# Substitutions in a nanobody against an acyl-ACP thioesterase

The target is an acyl-[acyl-carrier-protein] thioesterase from Lactobacillaceae.

Target sequence: MTASIYSEKHKVPFFFTNKNGEMSLSSVLNLGLLVSENQLNSLKLDGNSMAERGLGWVVTQYHIEVTRMPKVNEEVEIFTQAKSYNKFFCYRDFWIEDEAGNELVRINSIWVLIDLKERSVIKVTADVVEPLGSVELKGMEKFPRVKKTDFTDNRREIHIGYYNIDINQHVNNAYYFDWALDNLDIEFLSQHQIKTVDIKYENELVYGDTPESFVKIEDGEELTTYHRIQTEENRNADLKITWQ

Starting nanobody, numbered sequentially along the chain: QVQLVESGGGSVQAGGSLRLSCAASGRTDDIIINAWFRQAPGKERENVAVILTSNGLTYYAESVKGRFTISRDNAKNTVYLQMNSLKPEDTAVYYCAAVLDDGDDPYRDEFYWYWGQGTQVTVSS

In silico complex, binder last:
Amino acid sequence: MTASIYSEKHKVPFFFTNKNGEMSLSSVLNLGLLVSENQLNSLKLDGNSMAERGLGWVVTQYHIEVTRMPKVNEEVEIFTQAKSYNKFFCYRDFWIEDEAGNELVRINSIWVLIDLKERSVIKVTADVVEPLGSVELKGMEKFPRVKKTDFTDNRREIHIGYYNIDINQHVNNAYYFDWALDNLDIEFLSQHQIKTVDIKYENELVYGDTPESFVKIEDGEELTTYHRIQTEENRNADLKITWQ
Amino acid sequence: QVQLVESGGGSVQAGGSLRLSCAASGRTDDIIINAWFRQAPGKERENVAVILTSNGLTYYAESVKGRFTISRDNAKNTVYLQMNSLKPEDTAVYYCAAVLDDGDDPYRDEFYWYWGQGTQVTVSS
């Protein structure tokens, strides 16, 4: 049995792109989430329908593989699949194809179901996975490890503003990519392309928090950057990015 | 490998409170789930509470909801179970458990749990 695949065709608007006319990580993620929300809406499993039941989805981890970023005005097809699940975790894939059917970006993600009132995790129930054809696993999907890295320098303060808080009253997880990447200078970002991204979300950020972004660059066999977003009290995210 | 050591068990009157602690050592940075289980005499081991280390979200069995609280002190690598309004049916051996995030871990199976030795909780009428 194979989980249902849903897709939409989109033309990349200029406001999703950077100075090189390529989609940002945050825009790729948000476009994927839009497409998955539309799939879920057709099944009354979308965010609003789930919220009426007192339920919500929270992402814990992304793994992203980039062949190349979609370009401004490019016609692409975005796919999503609620691939598999176990007792607590749901796994959802997203991928983007160009008009020729070449895969440009692939996103693997890990989600938990929560009770919104209690802010507690709910065991995965059949009603949220069966309509999607999601496959039950005895184990866990494998994701690359995001090791804890020691940071001593290269920190930047992050300002959390009103527009960083989404309809769920939490910091939109897509901003973590922007905050991490902005700790690299414009010349680095202009000269290198993202190859892979791994992010683990930890303690959530709220309005009024004063987090900092840390970066470490390792130029070995594969150009790699390590990132952490944290407050004085809590780690909020760890990232590992490889560059091509 | 991770090692888990429970403490804080004991005897208490019904309506009382106890706080269990579970100190973790070894590969503590790789823990993704901390949990408490319990096993009463002649019964199957049951999951009592769970905390996800990434975002602090929790799960509770219906039988303890509103009375028990799981929490984690990341700096001390310690997980707690605060047990309030205890009932005689809460009498059991309580086990601390953890799941690690490592694809190369030879113990990785469906939610392979590393277990502590257990601590006895006895609630008298």

All structures and binding outcomes here are computer predictions, not measurements.

1. What happens when the binder's CDR3 takes three substitutions, aspartate 101 to glutamine, arginine 108 to aspartate and glutamate 110 to aspartate? Predicted affinity is about the same, and the start remains the running best. Gln101 trades a salt bridge with target Lys200 for hydrogen bonds to that lysine and the backbone of Phe143 and Pro144. Position 108 loses target Met140, while 110 moves from target Lys138 to Lys87, near the like-charged Glu136. Gains and losses may cancel.

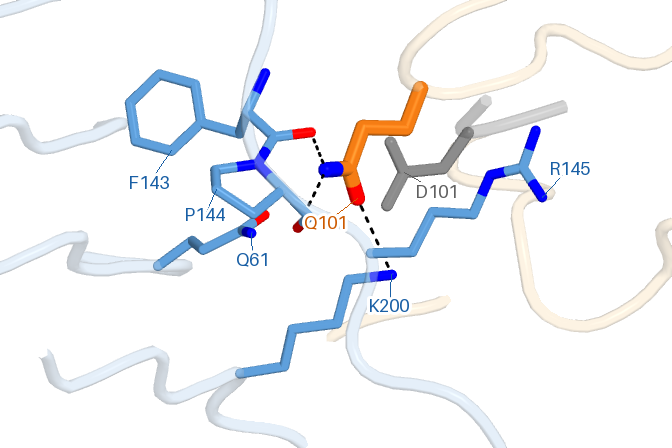
Aspartate 101 to glutamine near target Phe143, Pro144 and Lys200, with the old side chain gray, the new one orange and target residues blue. Each close-up shows one of several predicted models, with close polar atoms joined by dashes; only those that persist from model to model count as bonds in the text.

2. What about threonine 58 to valine in CDR2, with aspartate 104 to glutamate and aspartate 105 to alanine in CDR3? Predicted affinity increases, making this candidate the running best. Position 58 keeps its backbone hydrogen bond with target Val121, and 105 still has no stable contact. The longer Glu104 reaches target Lys142, and binder Asp101 pairs with target Arg145. These salt bridges could explain the gain, though no substitution is isolated.

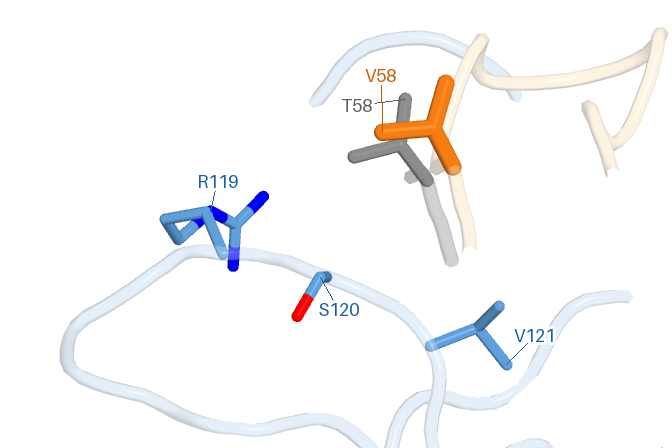
Threonine 58 to valine beside target Arg119, Ser120 and Val121.

3. How does glutamate 110 to tyrosine fare in CDR3? It decreases predicted affinity and is dropped. In the running best, Glu110 forms a salt bridge with target Lys87, whereas the uncharged ring rests against target Lys138. Binder Asp101 also loses its bridge to target Arg145. New contacts with target Met140 and the Lys138 backbone apparently cannot repay the lost charge pairs.

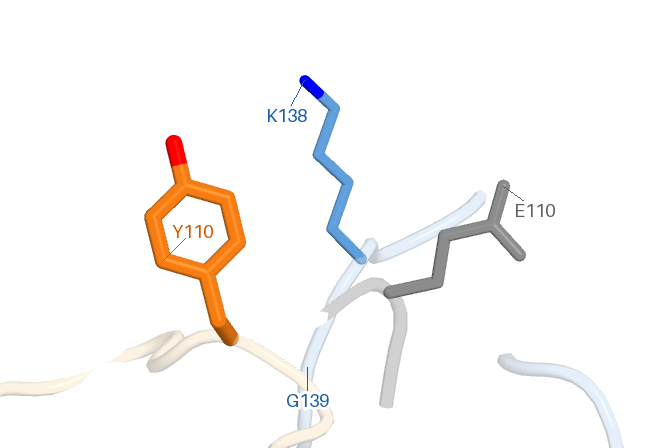
Glutamate 110 to tyrosine near target Lys138 and Gly139, with the old binder overlaid on the new pose.

4. Does aspartate 29 to serine, in CDR1, make a difference? Predicted affinity decreases, so Asp29 stays. Neither residue holds a stable contact, which leaves no direct explanation. The effect may be indirect, since the bridge from binder Asp101 to target Arg145 disappears again.

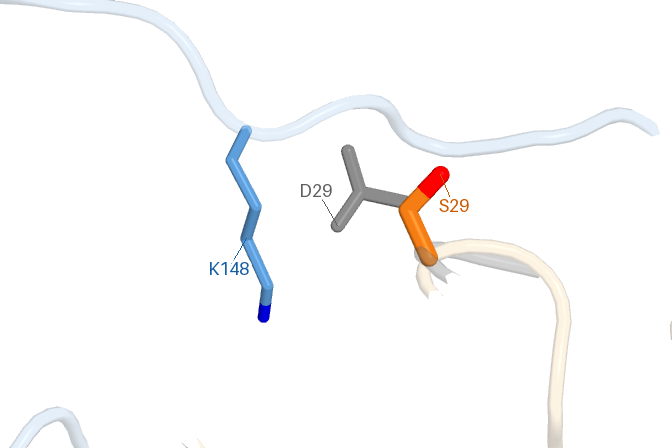
Aspartate 29 to serine, shown with target Lys148.

5. What follows from isoleucine 32 to valine in CDR1 together with glutamate 110 to aspartate? The result is an increase in predicted affinity and a new running best. Ile32 lay against target Phe89 and Met140, while the smaller valine only grazes Met140. Asp110 keeps the negative charge but, in this model, gives up the bridge to target Lys87 and just brushes Lys138. These thinner contacts do not explain the gain.

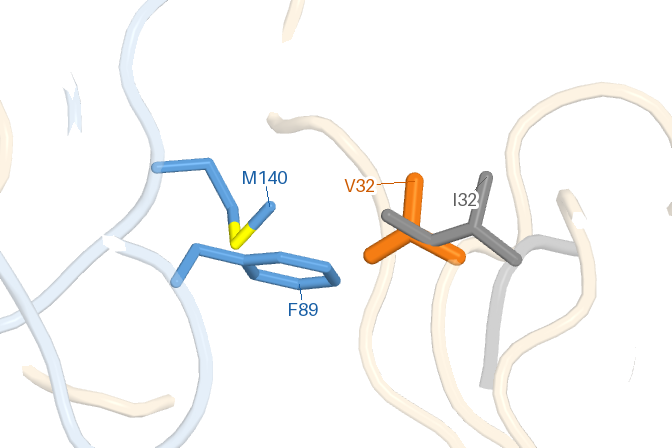
Isoleucine 32 to valine beside target Phe89 and Met140.

6. And arginine 108 to glutamine, alone in CDR3? Predicted affinity increases, and Gln108 joins the running best. Neither side chain makes a lasting contact with the target here. Removing a positive charge may suit a surface rich in lysines, but that is only an inference.

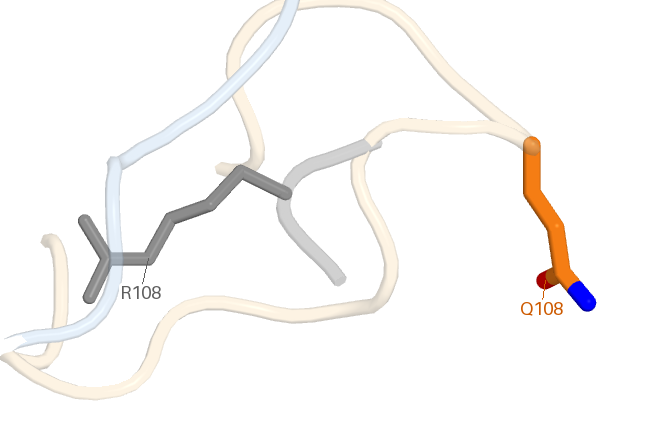
Arginine 108 to glutamine, with the old binder overlaid on the new pose and no target residue close enough to draw.

7. What comes of valine 58 to tryptophan and tyrosine 59 to phenylalanine in CDR2, plus valine 99 to isoleucine in CDR3? Predicted affinity decreases sharply, and none is kept. Trp58 retains the backbone bond to target Val121 and adds bulk against Glu118 and Ser120. Phe59, lacking the hydroxyl, loses target Lys123, while position 99 stays on target Met140. Binder Val50 and Asn55 lose target Phe88 and Glu202, respectively, suggesting that CDR2 sits differently. No single substitution can take the blame.

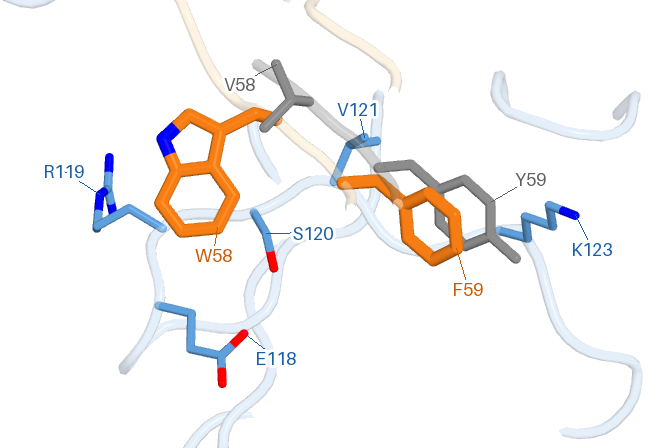
Valine 58 to tryptophan and tyrosine 59 to phenylalanine beside target Glu118 through Val121 and Lys123.

8. Where do aspartate 29 to tyrosine and, in CDR2, leucine 52 to serine lead? They bring a large decrease in predicted affinity, and the running best stands. Asp29 only skimmed target Lys148, but Leu52 nestled against target Val112 and Val121. The candidate cannot be placed reliably, so its contacts are unknown. A small polar serine plausibly serves those hydrophobic valines poorly, though Tyr29 may also contribute.

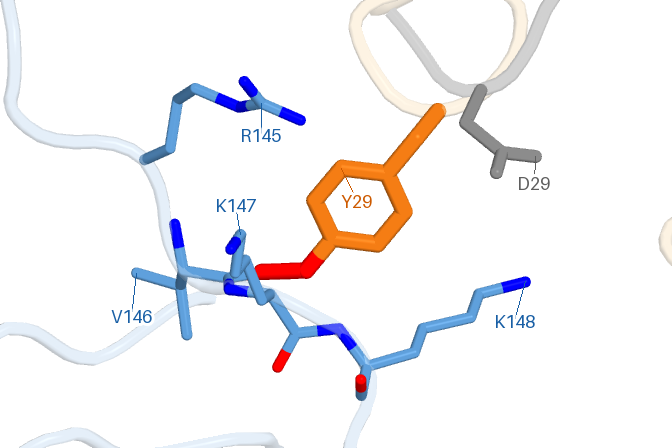
Aspartate 29 to tyrosine, shown with target Arg145 through Lys148.

9. What does valine 99 to isoleucine do by itself? Predicted affinity decreases, and valine is retained. Both side chains contact target Met140, and binder Tyr112 even gains a contact with target Asn86. The contacts give no clear reason, although the extra carbon may fit less comfortably.

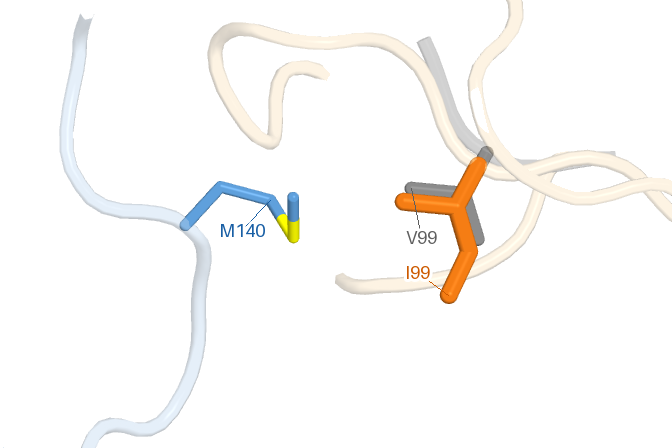
Valine 99 to isoleucine beside target Met140.

10. How about aspartate 29 to glutamate and isoleucine 33 to phenylalanine in CDR1, with tyrosine 59 to asparagine? A steep decrease in predicted affinity rules this candidate out. Glu29 loses the faint contact with target Lys148. Ile33 met target Phe89, and the larger ring meets both Phe88 and Phe89. Asn59 leaves target Lys123 and hydrogen-bonds to the Val121 backbone. Any of the three could be costly.

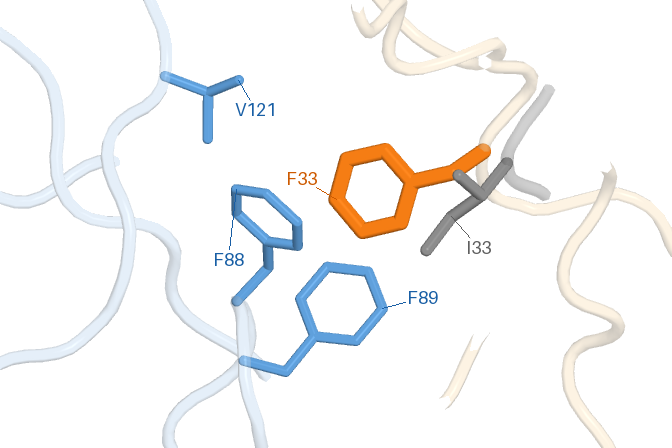
Isoleucine 33 to phenylalanine near target Phe88, Phe89 and Val121.

11. What if CDR3 takes glycine 103 to serine, phenylalanine 111 to methionine and tyrosine 112 to glycine? Predicted affinity increases, and all three enter the running best. Ser103 forms a backbone hydrogen bond with target Met140, where glycine had no stable contact. Met111 preserves the contacts with target Asn86 and Lys87. Position 112 lets go of target Gly139, while binder Trp113 gains target Phe88. Shedding two rings may let the loop settle differently, but the credit belongs to the set.

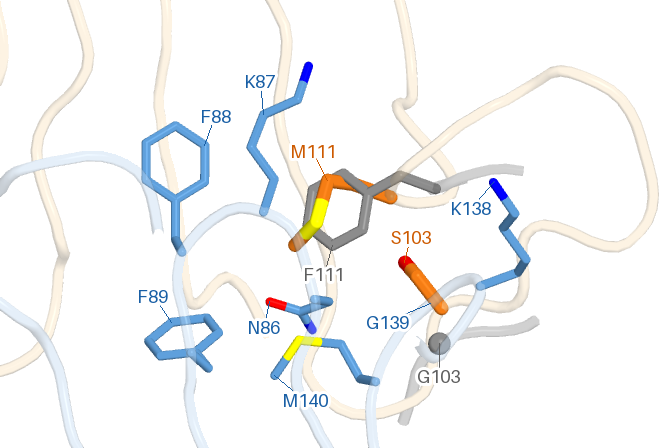
Phenylalanine 111 to methionine and glycine 103 to serine near target Asn86 through Phe89 and Lys138 through Met140.

12. Does asparagine 55 to arginine, in CDR2, change the picture? Predicted affinity holds about level, so Asn55 stays. Asparagine rested against target Glu202. Arginine reaches target Val58 and Tyr201, forms a salt bridge with Glu204, and hydrogen-bonds to Asn173 and the backbones of Val59 and Glu202. Meanwhile, binder Lys65 loses its bridge to target Glu118. That loss, or the cost of immobilizing a long side chain, may offset the additions.

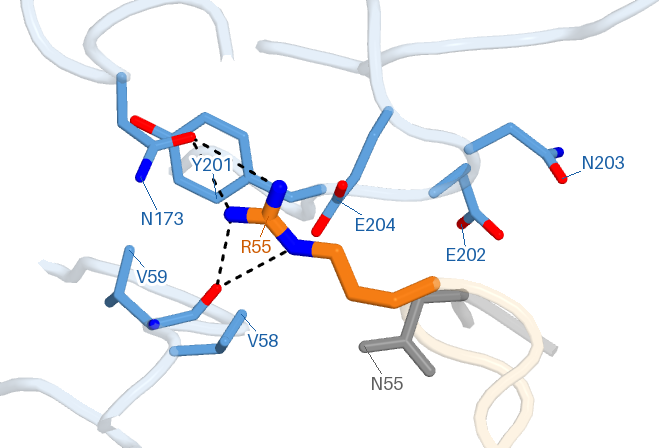
Asparagine 55 to arginine among target Val58, Val59, Asn173 and Tyr201 through Glu204.

13. What is the effect of valine 58 back to threonine? There is no real change in predicted affinity, and the running best keeps valine. These similarly shaped residues make the same backbone hydrogen bond with target Val121. This suggests that candidate 2 owed more to its CDR3 substitutions.

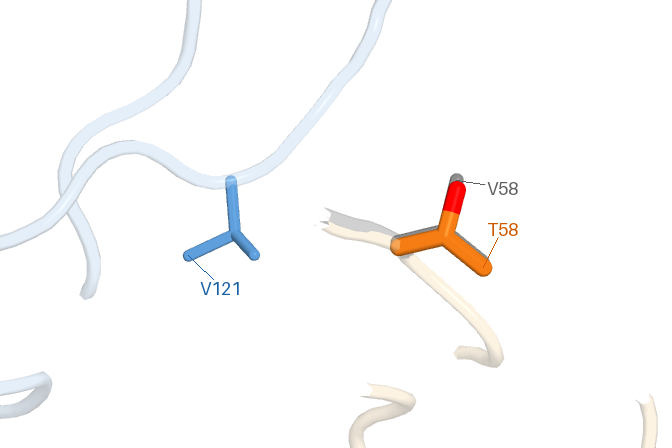
Valine 58 to threonine beside target Val121.

14. How does isoleucine 33 to phenylalanine perform alone? Predicted affinity decreases greatly, and Ile33 stays. In this background, both residues contact target Phe88 and Phe89. With the ring, however, binder Asp30 and Asp101 lose contacts with target Arg145, binder Asn47 loses its hydrogen bond to target Lys123, and binder Asp110 nears the like-charged target Glu136. The ring is probably too bulky and shifts the interface, which could also account for candidate 10.

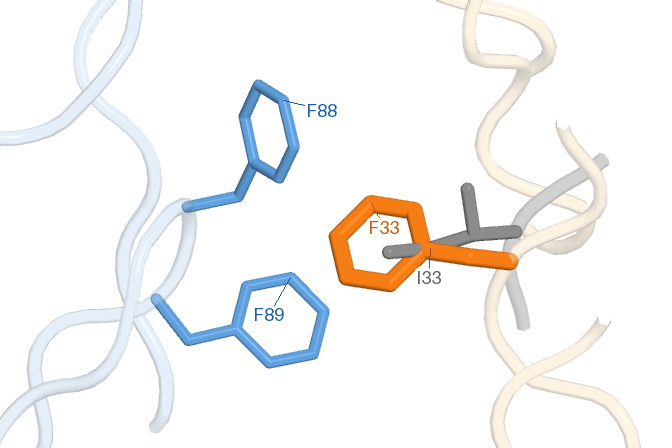
Isoleucine 33 to phenylalanine beside target Phe88 and Phe89.

15. What results from serine 54 to histidine in CDR2 with aspartate 110 to leucine? The decrease in predicted affinity is large, and both are discarded. Like serine, His54 makes only glancing contacts around target Thr60 and Tyr201 through Asn203. In the running best, Asp110 forms a salt bridge with target Lys87, whereas leucine finds no stable partner. Binder Asn47, Asp101 and Trp113 also lose interactions. Removing the acid is a likely cause, in line with candidate 3, though histidine may share responsibility.

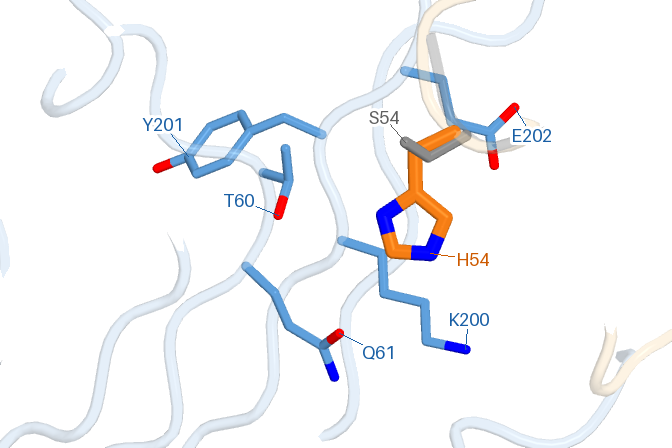
Serine 54 to histidine near target Thr60, Gln61 and Lys200 through Glu202.

16. What about aspartate 30 to leucine and valine 32 to methionine in CDR1, with valine 58 to threonine? Predicted affinity is essentially unchanged, as is the running best. Leu30 still lies against target Arg145 but cannot form the salt bridge. Met32 maintains the contact with target Met140, and Thr58 the backbone bond with target Val121. The bridge from position 30 seems dispensable, unless methionine compensates.

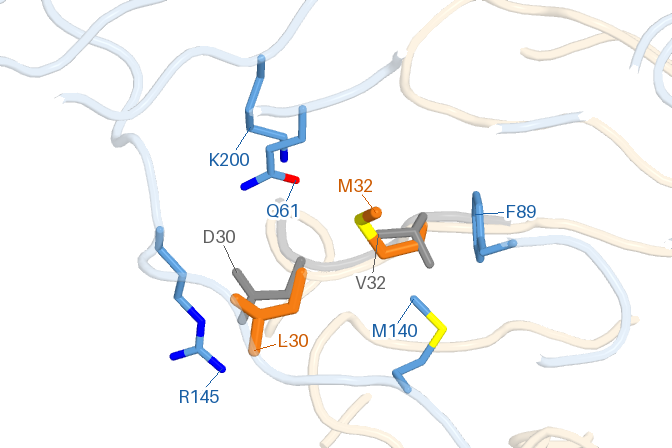
Valine 32 to methionine and aspartate 30 to leucine near target Phe89, Met140 and Arg145.

The best design overall is candidate 11, which accumulates the substitutions of candidates 2, 5, 6 and 11. Its modelled interface is confident, and its predicted affinity is far above the start's.

Final sequence: QVQLVESGGGSVQAGGSLRLSCAASGRTDDIVINAWFRQAPGKERENVAVILTSNGLVYYAESVKGRFTISRDNAKNTVYLQMNSLKPEDTAVYYCAAVLDDSEAPYQDDMGWYWGQGTQVTVSS

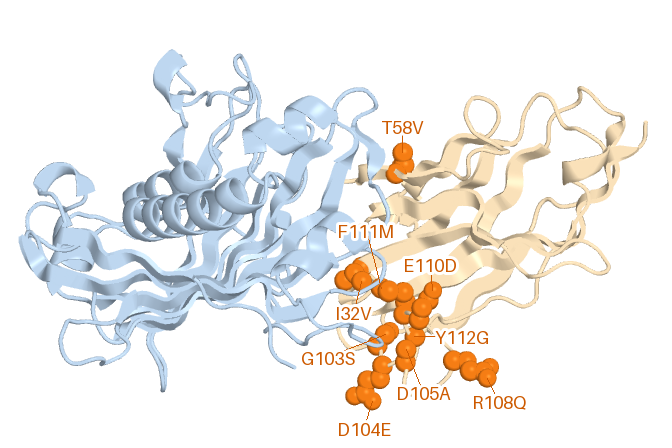
The whole final complex, with the target pale blue, the binder pale orange and side chains that differ from the start as orange spheres.

Against this target, the predictions favor a hydrophobic center of modest side chains. Binder Ile33, Val50 and Leu52, joined by Trp113, cover the patch formed by target Phe88, Phe89, Val112 and Val121, while binder Val32 and Val99 meet target Met140. Backbone hydrogen bonds link binder positions 58, 103 and 105 to target Val121, Met140 and Lys138, respectively, and either valine or threonine serves at 58.

Around that center, the predictions favor acids facing the target's positive charges: binder Asp110 at Lys87, and binder Asp101 and Asp102 at Arg145. They also prefer glutamine to arginine at binder position 108, and aspartate to serine at 29. Avoid phenylalanine at 33, isoleucine at 99 and tyrosine at 110. Leucine at 110, histidine at 54, tryptophan at 58 and the loss of Leu52 or Tyr59 also look risky, though each was tried only alongside other substitutions.